# Reading an antibody interface on a plasmid stabilization protein, one substitution at a time

The target is a bacterial protein of the plasmid stabilization system family, possibly a single domain of it. The binder is an antibody Fv, a heavy-chain and a light-chain variable domain. Residues are numbered sequentially along each chain.

Target sequence: MVIKYKPKFERELKTIFDFIAKDSLSRAREFRNELIAKIERTAQTPLICRKSINFDDESIRDLIFKSYVIPYAIENGAIYVLGIYKANEWQA

Starting design: VH: QVQLQQSGAELVKPGASVKISCKASGVTSTDNVINWVKQRPGKGLEWIGQINTYNGKTNYNGKFKGKATLTADKSSSTAYMQLSSLSSEDSAVYFCAREEKIIGTLIMIYWGQGTSVTVSS VL: DIQMTQTTSSLSASLGDRVTISCRASQDISLDLNWYQQKPDGTVKLLIYYARQLQSGVPSRFSGSGSGTDYSLTISNLEQEDIATYFCQQSFSIPYTFGGGTKLEIK

Co-folded model of the target and the binder:
């Protein structure tokens, strides 16, 4: 499936990446690479993840990666990655 | 829209110096990093270095230390590159390019039109 | 320094063809690989970043692939406007380095 990253996701990932990179650029790259790989695998079976806890729309699902939640929407044969946040820090 | 405007072509003699400018417009960020890239026919592209026009911080390719000097004017968002002790090897097109970071990857997203420098004997 | 190698310096293809341009790094660059297009008039633009991500405004017939040391740019349904030279560039470590370029021509 085609994957599209929304600007909010890109900004939020940049913040997380930069935070990790203060201690280790290598660990920041590993985090990014593992996250993107998991999103790509999810695009193979997009309904396998649970319904989003923070969105009132059945087409929006939550991908869990480590302590982060990655909401995504399934629409028009594409997956739209909407954001990334810590599980205890909800923000629509 | 971000645009980069470079100064015009230069024809110079060996041993002289030249200073090329790169003016960024549409920039309001505290991180305006301008990269400089050399292109000789048949040699491809070489990264010279970079400067943050806001705080003046520089990084150089070691091959160009002593050849290139990067400076900036914060008030005009203009980066400068001075090339010293010019020789025929310095004849090239020089690009400036604005850096951004997307998904932890550094990219040269906007490029200037290039400045041709010809060193004639 | 990380050496970037594009073994094909020139490539000739027909309109509508699928072409693939290869780029090899002298070490693992962790997907920190970008592709640039230089038109005959000298103008340069970003096509692909992070090895596989299509830059905004770039036609979907462009795609990137690869990992580790081996990367590729693919152009499907080649068009006249795709006549250009294509460069890979690593952004893994300073100094940033470019491949030697692959000039694409229409036969």
């Amino acid at each position: 499936m085609v994957i599209k990253y929304k600007p909010k996701f890109e900004r939020e990932l940049k913040t997380i990446f930069d935070f990790i990179a203060k201690d280790s650029l290598s660990r920041a790259r590993e985090f990014r690479n593992e996250l993107i790989a998991k999103i790509e695998r999810t695009a193979q079976t997009p309904l396998i993840c649970r319904k989003s806890i923070n969105f009132d729309d059945e087409s929006i699902r939550d991908l869990i990666f480590k302590s982060y939640v990655i909401p995504y929407a399934i629409e028009n044969g594409a997956i739209y990655v909407l954001g990334i946040y810590k599980a205890n820090e909800w923000q629509a | 829209q971000v645009q980069l405007q470079q100064s015009g072509a230069e024809l110079v003699k060996p041993g002289a110096s030249v200073k090329i400018s790169c003016k960024a417009s549409g920039v309001t960020s505290t991180d305006n990093v301008i990269n400089w890239v050399k292109q000789r026919p048949g040699k491809g592209l070489e990264w010279i270095g970079q400067i943050n026009t806001y705080n003046g911080k520089t990084n150089y390719n070691g091959k160009f230390k002593g050849k290139a000097t990067l400076t900036a004017d914060k008030s005009s968002s203009t980066a400068y590159m001075q090339l010293s002790s010019l020789s025929s090897e310095d004849s090239a097109v020089y690009f400036c390019a604005r850096e951004e970071k997307i998904i932890g990857t550094l990219i040269m997203i906007y490029w200037g039109q290039g400045t041709s420098v010809t060193v004639s004997s | 320094d990380i050496q970037m190698t594009q073994t094909t310096s020139s490539l000739s293809a027909s309109l509508g063809d699928r072409v693939t341009i290869s780029c090899r790094a002298s070490q693992d660059i962790s997907l920190d690989l970008n592709w640039y297009q230089q038109k005959p008039d000298g103008t340069v633009k970003l096509l692909i970043y992070y090895a596989r991500q299509l830059q905004s405004g770039v036609p979907s017939r462009f795609s990137g692939s690869g990992s580790g040391t081996d990367y590729s740019l693919t152009i499907s349904n080649l068009e006249q406007e795709d006549i250009a030279t294509y460069f890979c560039q690593q952004s893994f470590s300073i100094p940033y380095t470019f491949g030697g370029g692959t000039k694409l021509e229409i036969k």

Every verdict on binding here rests on a computed score for the interface, and the structures are modelled too; nothing is measured.

The starting design sits across target helices, with strand residue Tyr5 at the edge. In the heavy chain, the third CDR loop does the work. Lys101 touches target Phe17 and forms a salt bridge with target Asp18, Ile103 rests against target Leu13, and Thr105 hydrogen-bonds to target Arg32. The backbones of Ile103 and Gly104 also bond to Arg32. In the light chain, Asp32 pairs with target Arg29 and Arg32, Arg52 pairs with target Glu40, and Ser30, Tyr50, Gln53 and Phe92 fill in around them. This design is the first baseline, and each mutant is compared with the baseline of its moment.

## 1. Proline in place of heavy-chain Ile102

**Problem:** Determine whether the mutant with proline in place of Ile102, in the third heavy-chain CDR, retains, exceeds or falls short of the baseline's binding.

**Solution:** It retains it, by prediction, and the baseline stays. Ile102 only grazes target Glu10, and so does proline. Nearby, Lys101 loses both Phe17 and its salt bridge with Asp18, and the backbone of Gly104 lets go of Arg32. The contacts alone do not explain why such losses cost so little.

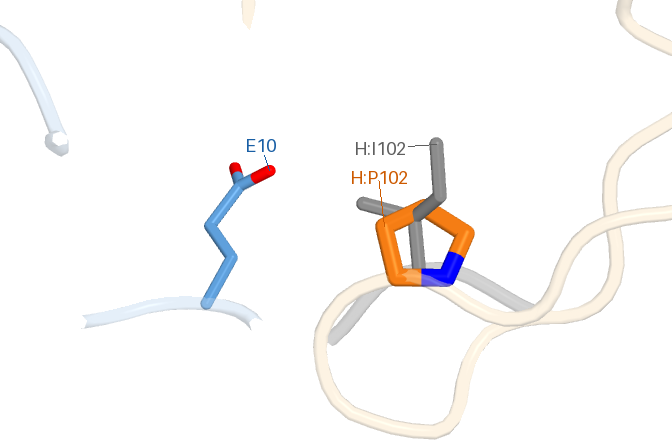
Close-up of proline (orange) in place of heavy-chain Ile102 (gray), with target Glu10 in blue. Here and below, any dashes link polar atoms that lie close in one sampled model; the description keeps to bonds found in a majority of the models.

## 2. Tyrosine in place of heavy-chain Ile102

**Problem:** Would tyrosine in place of Ile102 hurt how this binder sticks to the target?

**Solution:** Yes, it is predicted to bind worse, so the baseline is unchanged. The larger side chain does reach target Glu10 more fully than isoleucine, but Lys101 gives up its contact with Phe17. Perhaps an aromatic ring gains little from an acidic neighbor, too little to repay that loss.

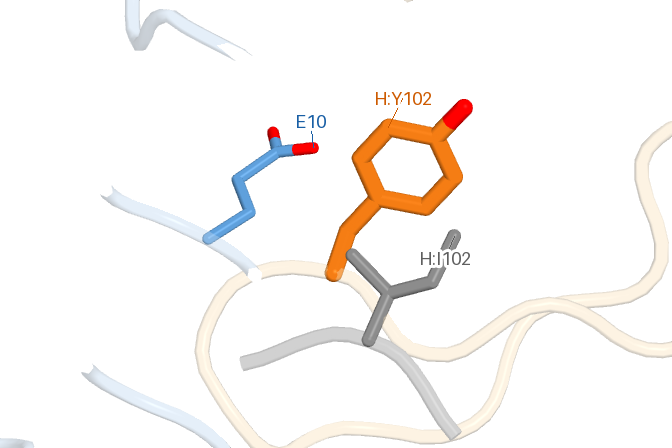
Close-up of tyrosine in place of heavy-chain Ile102, with target Glu10.

## 3. Isoleucine in place of light-chain Leu31

**Problem:** Is it true, as a colleague thinks, that isoleucine in place of Leu31, in the first light-chain CDR, makes the mutant bind more poorly than the baseline?

**Solution:** Yes, the colleague is right: the predicted drop is large, and the baseline stands. Oddly, isoleucine settles against target Asn33, which leucine only brushes. The one listed loss is next door, where the backbone of Ser30 no longer bonds to Arg32. The two side chains are equally greasy and similar in size, and the contacts do not account for so large a fall.

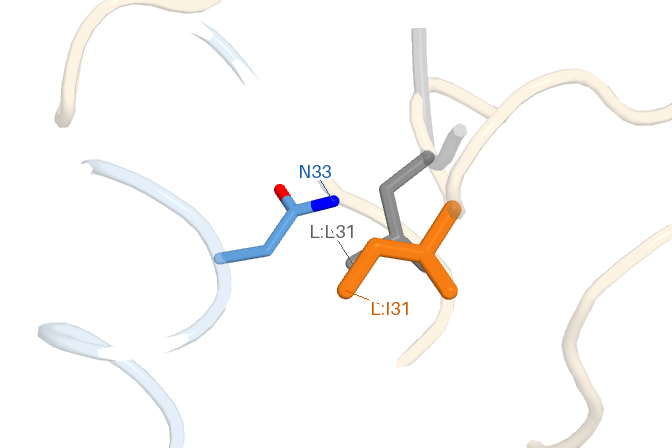
Close-up of isoleucine in place of light-chain Leu31, with target Asn33.

## 4. Isoleucine in place of light-chain Tyr50

**Problem:** Determine whether isoleucine in place of Tyr50, in the second light-chain CDR, retains, exceeds or falls short of the baseline's binding.

**Solution:** Binding is predicted to be about the same, and the baseline is kept. Both side chains lie against target Arg32 and Ile36, but isoleucine has no hydroxyl and loses the hydrogen bond to Asn33. Ser30's backbone and Leu31 now meet Asn33 instead, which may compensate. Elsewhere the changes are unfavorable: Lys101 leaves Phe17 and nears the like-charged Lys14, Gly104 loses its backbone bond to Arg32, and Gln53 leaves Tyr5.

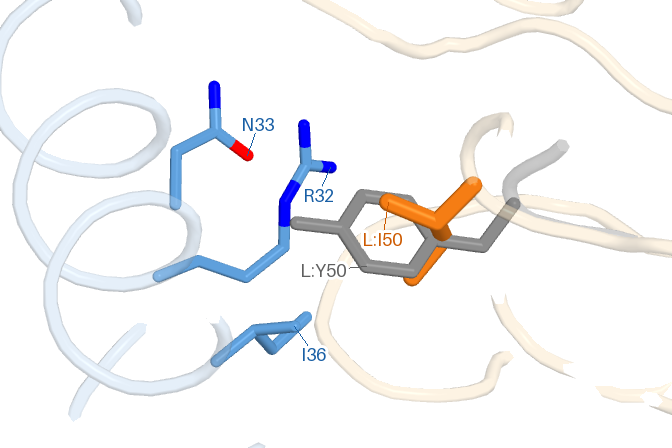
Close-up of isoleucine in place of light-chain Tyr50, with target Arg32, Asn33 and Ile36.

## 5. Aspartate in place of light-chain Phe92

**Problem:** Would aspartate in place of Phe92, in the third light-chain CDR, hurt the binder's hold on the target?

**Solution:** Yes, and badly, according to the prediction; the baseline remains. Phe92 lies against target Arg29 and bonds to it through its backbone. With aspartate, the model cannot place the interface reliably, so no new contacts can be read. Opposite charge might seem to suit an arginine, but it apparently does not replace the broad aromatic surface lost here.

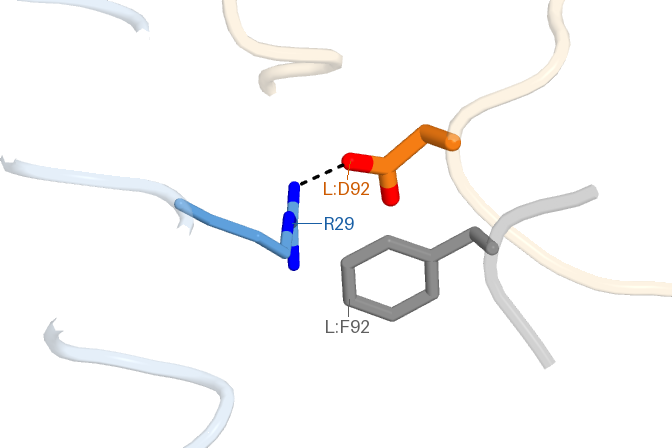
Close-up of aspartate in place of light-chain Phe92, with target Arg29.

## 6. Proline in place of heavy-chain Gly104

**Problem:** A colleague expects proline in place of Gly104, in the third heavy-chain CDR, to bind more poorly than the baseline. Is that so?

**Solution:** It is, by a wide predicted margin, and the baseline carries on. Gly104 offers no side chain, only a backbone hydrogen bond to target Arg32. The mutant yields no trustworthy arrangement at the interface. A likely reason is that proline's rigid ring restricts a stretch of loop that glycine leaves flexible.

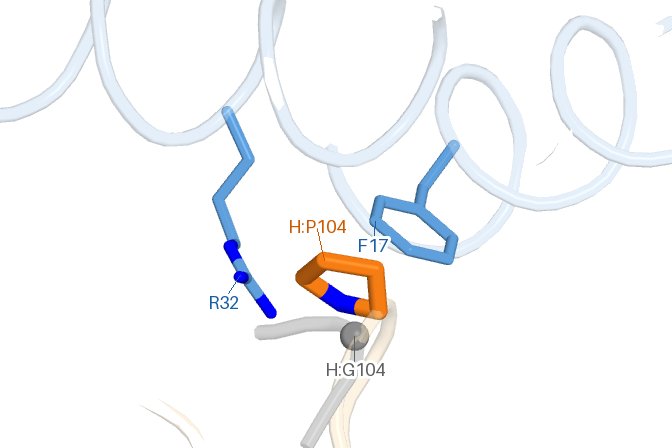
Close-up of proline in place of heavy-chain Gly104, laid onto the earlier design's pose, with target Phe17 and Arg32.

## 7. Glycine in place of light-chain Ser30

**Problem:** Determine whether glycine in place of Ser30, in the first light-chain CDR, keeps, improves or weakens the baseline's binding.

**Solution:** It weakens it, the model predicts, and the baseline stays put. Ser30 bonds to target Asn33, and its backbone bonds to Arg32. Glycine keeps only a glancing touch on both. Gln53 also leaves Tyr5, while Lys101 moves against Lys14. The plainest inference is that removing the hydroxyl removes a useful polar contact.

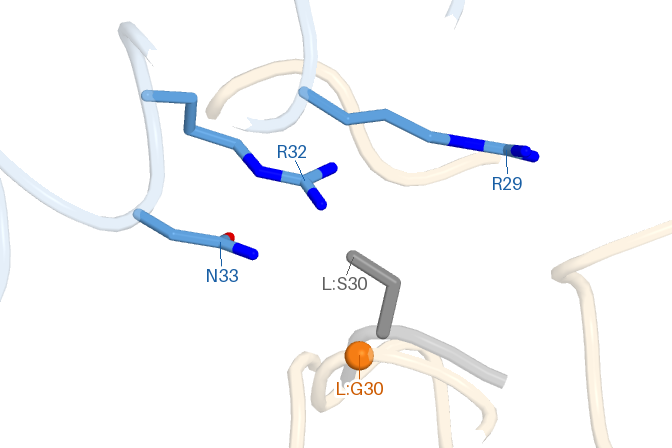
Close-up of glycine in place of light-chain Ser30, with target Arg29, Arg32 and Asn33.

## 8. Glutamine in place of heavy-chain Ile103

**Problem:** Would glutamine in place of Ile103, in the third heavy-chain CDR, harm binding to the target?

**Solution:** Yes, the predicted harm is large, and the baseline holds. Ile103 rests on target Leu13, and its backbone bonds to Arg32. The glutamine mutant has no dependable modelled interface. Glutamine is about as long but polar, so it probably makes a poor partner for a greasy leucine.

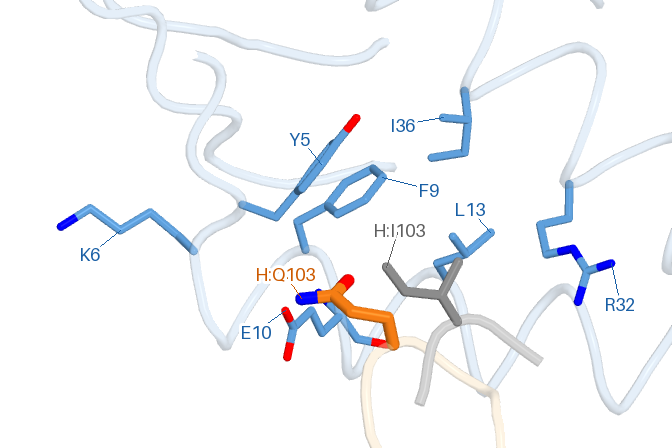
Close-up of glutamine in place of heavy-chain Ile103, laid onto the earlier design's pose, with target Tyr5, Lys6, Phe9, Glu10, Leu13, Arg32 and Ile36.

## 9. Glutamate in place of heavy-chain Ile103

**Problem:** Is a colleague right that glutamate in place of Ile103 leaves the mutant binding more poorly than the baseline?

**Solution:** Yes, much more poorly by prediction, so the baseline does not move. The same contacts with target Leu13 and Arg32 are at stake, and again the model finds no interface it can trust. A full negative charge is even less at home beside leucine than a neutral polar group, and having Arg32 nearby does not appear to rescue it.

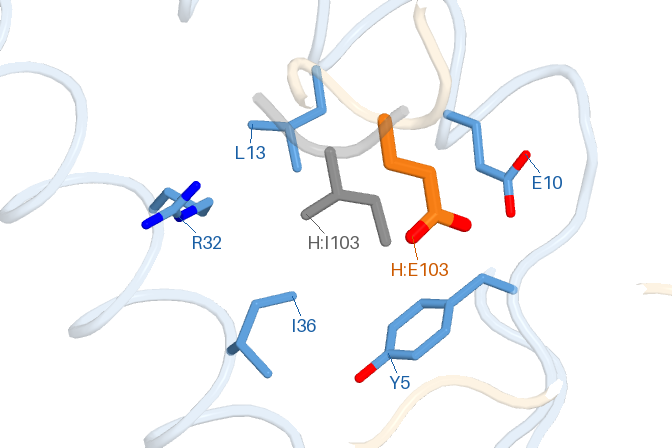
Close-up of glutamate in place of heavy-chain Ile103, laid onto the earlier design's pose, with target Tyr5, Glu10, Leu13, Arg32 and Ile36.

## 10. Aspartate in place of heavy-chain Thr105

**Problem:** Determine whether aspartate in place of Thr105, in the third heavy-chain CDR, retains, exceeds or falls short of the baseline's binding.

**Solution:** It falls far short in the prediction, and the baseline is retained. Thr105 hydrogen-bonds to target Arg32; the aspartate mutant gives no reliable interface to compare. Since a negative charge should attract arginine, simple charge matching does not explain the result, and the contacts offer no clear alternative.

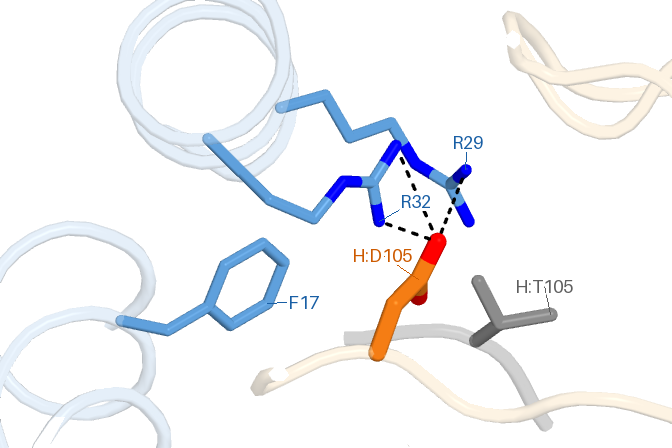
Close-up of aspartate in place of heavy-chain Thr105, with target Phe17, Arg29 and Arg32.

## 11. Glutamine in place of light-chain Ser30

**Problem:** Would glutamine in place of Ser30 hurt how the binder holds the target?

**Solution:** Yes, it is expected to bind worse, and the baseline is not replaced. The backbone bond to target Arg32 survives, but the side-chain bond to Asn33 does not. Glutamine is polar too, so polarity alone is not enough; its greater length may suit this spot less well than serine's compact hydroxyl.

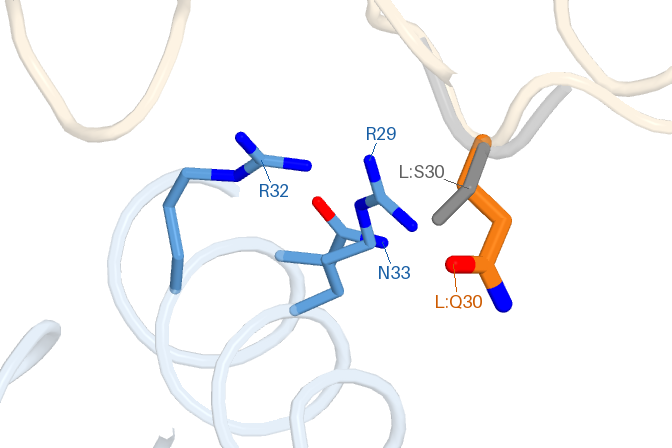
Close-up of glutamine in place of light-chain Ser30, with target Arg29, Arg32 and Asn33.

## 12. Glycine in place of heavy-chain Ile103

**Problem:** A colleague believes glycine in place of Ile103 binds more poorly than the baseline. Is this true?

**Solution:** True, and the predicted loss is large; the baseline stays. Glycine has no side chain to set against target Leu13, and the model settles on no credible interface. Bare backbone evidently cannot stand in for isoleucine, which suggests that its greasy bulk matters.

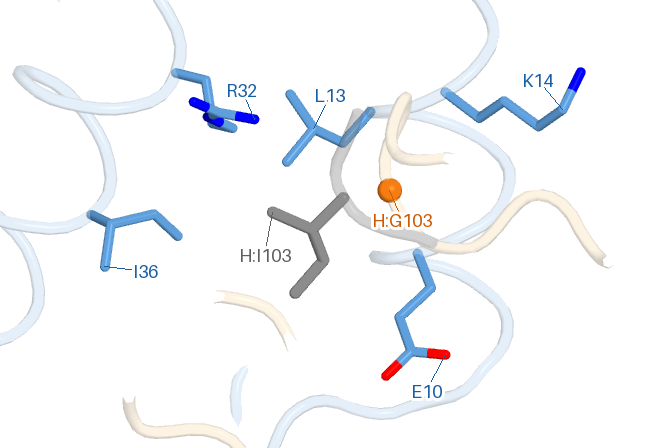
Close-up of glycine in place of heavy-chain Ile103, laid onto the earlier design's pose, with target Glu10, Leu13, Lys14, Arg32 and Ile36.

## 13. Serine in place of heavy-chain Gly104

**Problem:** Determine whether serine in place of Gly104 retains, exceeds or falls short of the baseline's binding.

**Solution:** It exceeds it, by prediction, and becomes the new baseline. Serine keeps the backbone bond to target Arg32 and adds contact with Phe17, taking over as Lys101 leaves that ring. Ile103 now meets Tyr5 and Ile36, and its backbone bonds to Glu10. Gln53 loses Tyr5. A small side chain probably adds surface here without proline's rigidity.

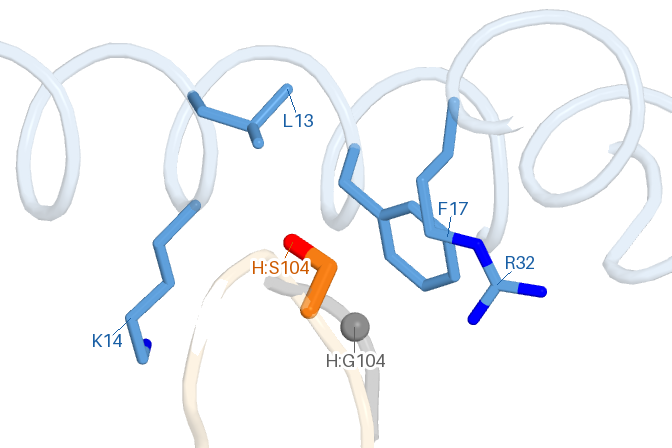
Close-up of serine in place of heavy-chain Gly104, with target Leu13, Lys14, Phe17 and Arg32.

## 14. Leucine in place of light-chain Phe92

**Problem:** With Ser104 now in the baseline, would leucine in place of Phe92 hurt binding?

**Solution:** Yes, severely, the prediction says, and the Ser104 baseline remains. Leucine still lies against target Arg29 and keeps the backbone bond to it; the listed loss is Ser30's bond to Asn33. These contacts do not explain the size of the drop. Leucine is greasy but not aromatic, so the missing ring is a reasonable suspect.

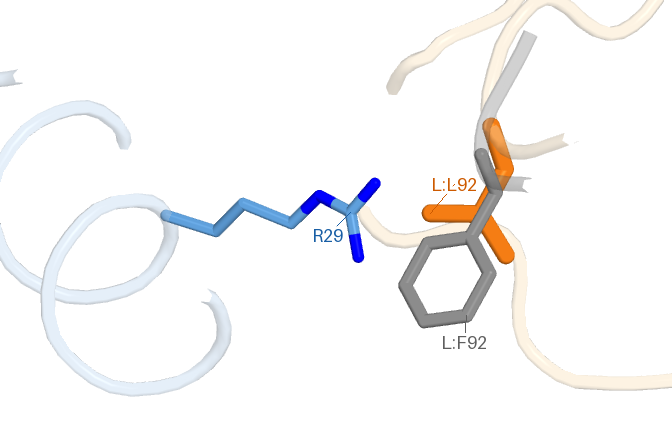
Close-up of leucine in place of light-chain Phe92, with target Arg29.

## 15. Leucine in place of heavy-chain Ile103

**Problem:** Is it true, as a colleague thinks, that leucine in place of Ile103 binds more poorly than the baseline?

**Solution:** No, it is predicted to bind better, and it joins Ser104 in the new baseline. Leucine keeps isoleucine's contacts with target Tyr5 and Ile36 and its backbone bond to Glu10, and its side chain now also reaches Glu10. The greasy character is preserved, and the slightly different shape may simply fit better.

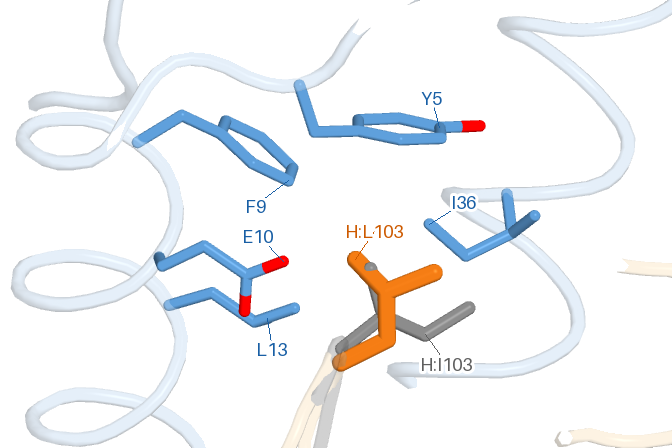
Close-up of leucine in place of heavy-chain Ile103, with target Tyr5, Phe9, Glu10, Leu13 and Ile36.

## 16. Arginine in place of light-chain Gln53

**Problem:** Determine whether arginine in place of Gln53, in the second light-chain CDR, retains, exceeds or falls short of the baseline's binding.

**Solution:** It roughly retains it, by prediction, and the baseline is unchanged. Gln53 hydrogen-bonds to target Glu40; arginine instead bonds to the backbone of Ile3 and lies against Tyr5. Ser30 gains contacts with Arg29 and Asn33, while Thr105 trades its hydrogen bond to Arg32 for simple contact. Gains and losses plausibly cancel.

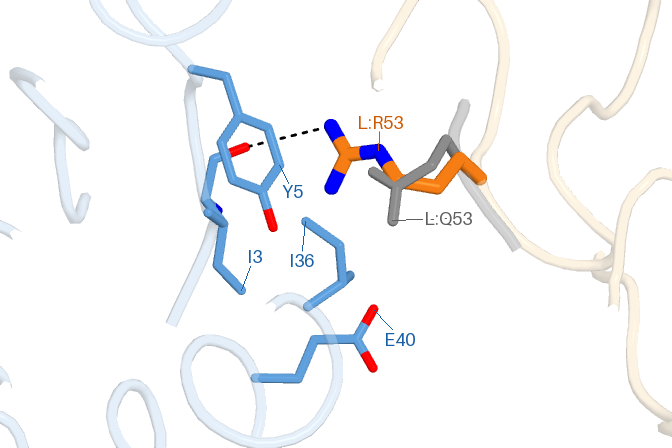
Close-up of arginine in place of light-chain Gln53, with target Ile3, Tyr5, Ile36 and Glu40.

## The final design

The best design carries two substitutions, serine in place of heavy-chain Gly104 and leucine in place of heavy-chain Ile103, and is predicted to bind far better than the start.

Final design: VH: QVQLQQSGAELVKPGASVKISCKASGVTSTDNVINWVKQRPGKGLEWIGQINTYNGKTNYNGKFKGKATLTADKSSSTAYMQLSSLSSEDSAVYFCAREEKILSTLIMIYWGQGTSVTVSS VL: DIQMTQTTSSLSASLGDRVTISCRASQDISLDLNWYQQKPDGTVKLLIYYARQLQSGVPSRFSGSGSGTDYSLTISNLEQEDIATYFCQQSFSIPYTFGGGTKLEIK

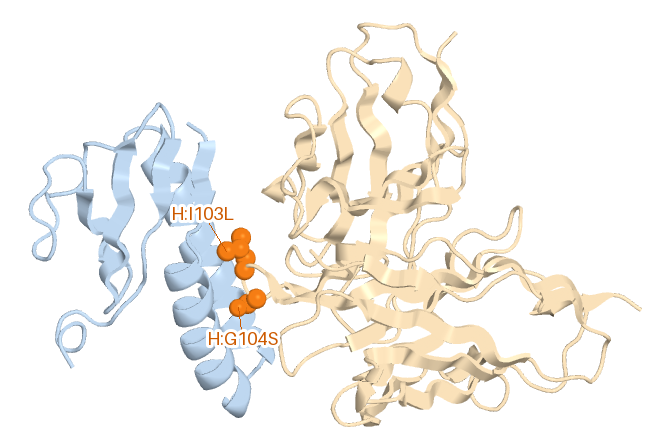
The whole final complex, with the target in pale blue, the binder in pale orange and the side chains that differ from the start as orange spheres.

## What this target wants from a binder

The predictions favor a greasy, mid-sized side chain at heavy-chain position 103, facing target Tyr5, Glu10 and Ile36. Leucine does better than isoleucine, while glutamine, glutamate and glycine all fail badly. At heavy-chain 104, small serine is favored over glycine, and rigid proline is best avoided. Thr105 is best kept, since aspartate is strongly disfavored despite the nearby arginine. Position 102 matters less: proline is tolerated, tyrosine is not.

In the light chain, Phe92 beside target Arg29 appears to need its aromatic ring, as neither aspartate nor leucine replaces it. Ser30 favors its own short hydroxyl, near Asn33, over glycine or glutamine. Leu31 should stay, though the reason is unclear. Tyr50 and Gln53 leave room for change, at least to isoleucine and arginine respectively.

The charged pairs, Lys101 with Asp18, Asp32 with Arg29 and Arg32, and Arg52 with Glu40, persist in the final model. They look sensible to keep, but no substitution tests them directly. The broader caution is that opposite charge alone is a poor guide here: placing an acid near the target's arginines does not help at any position tried.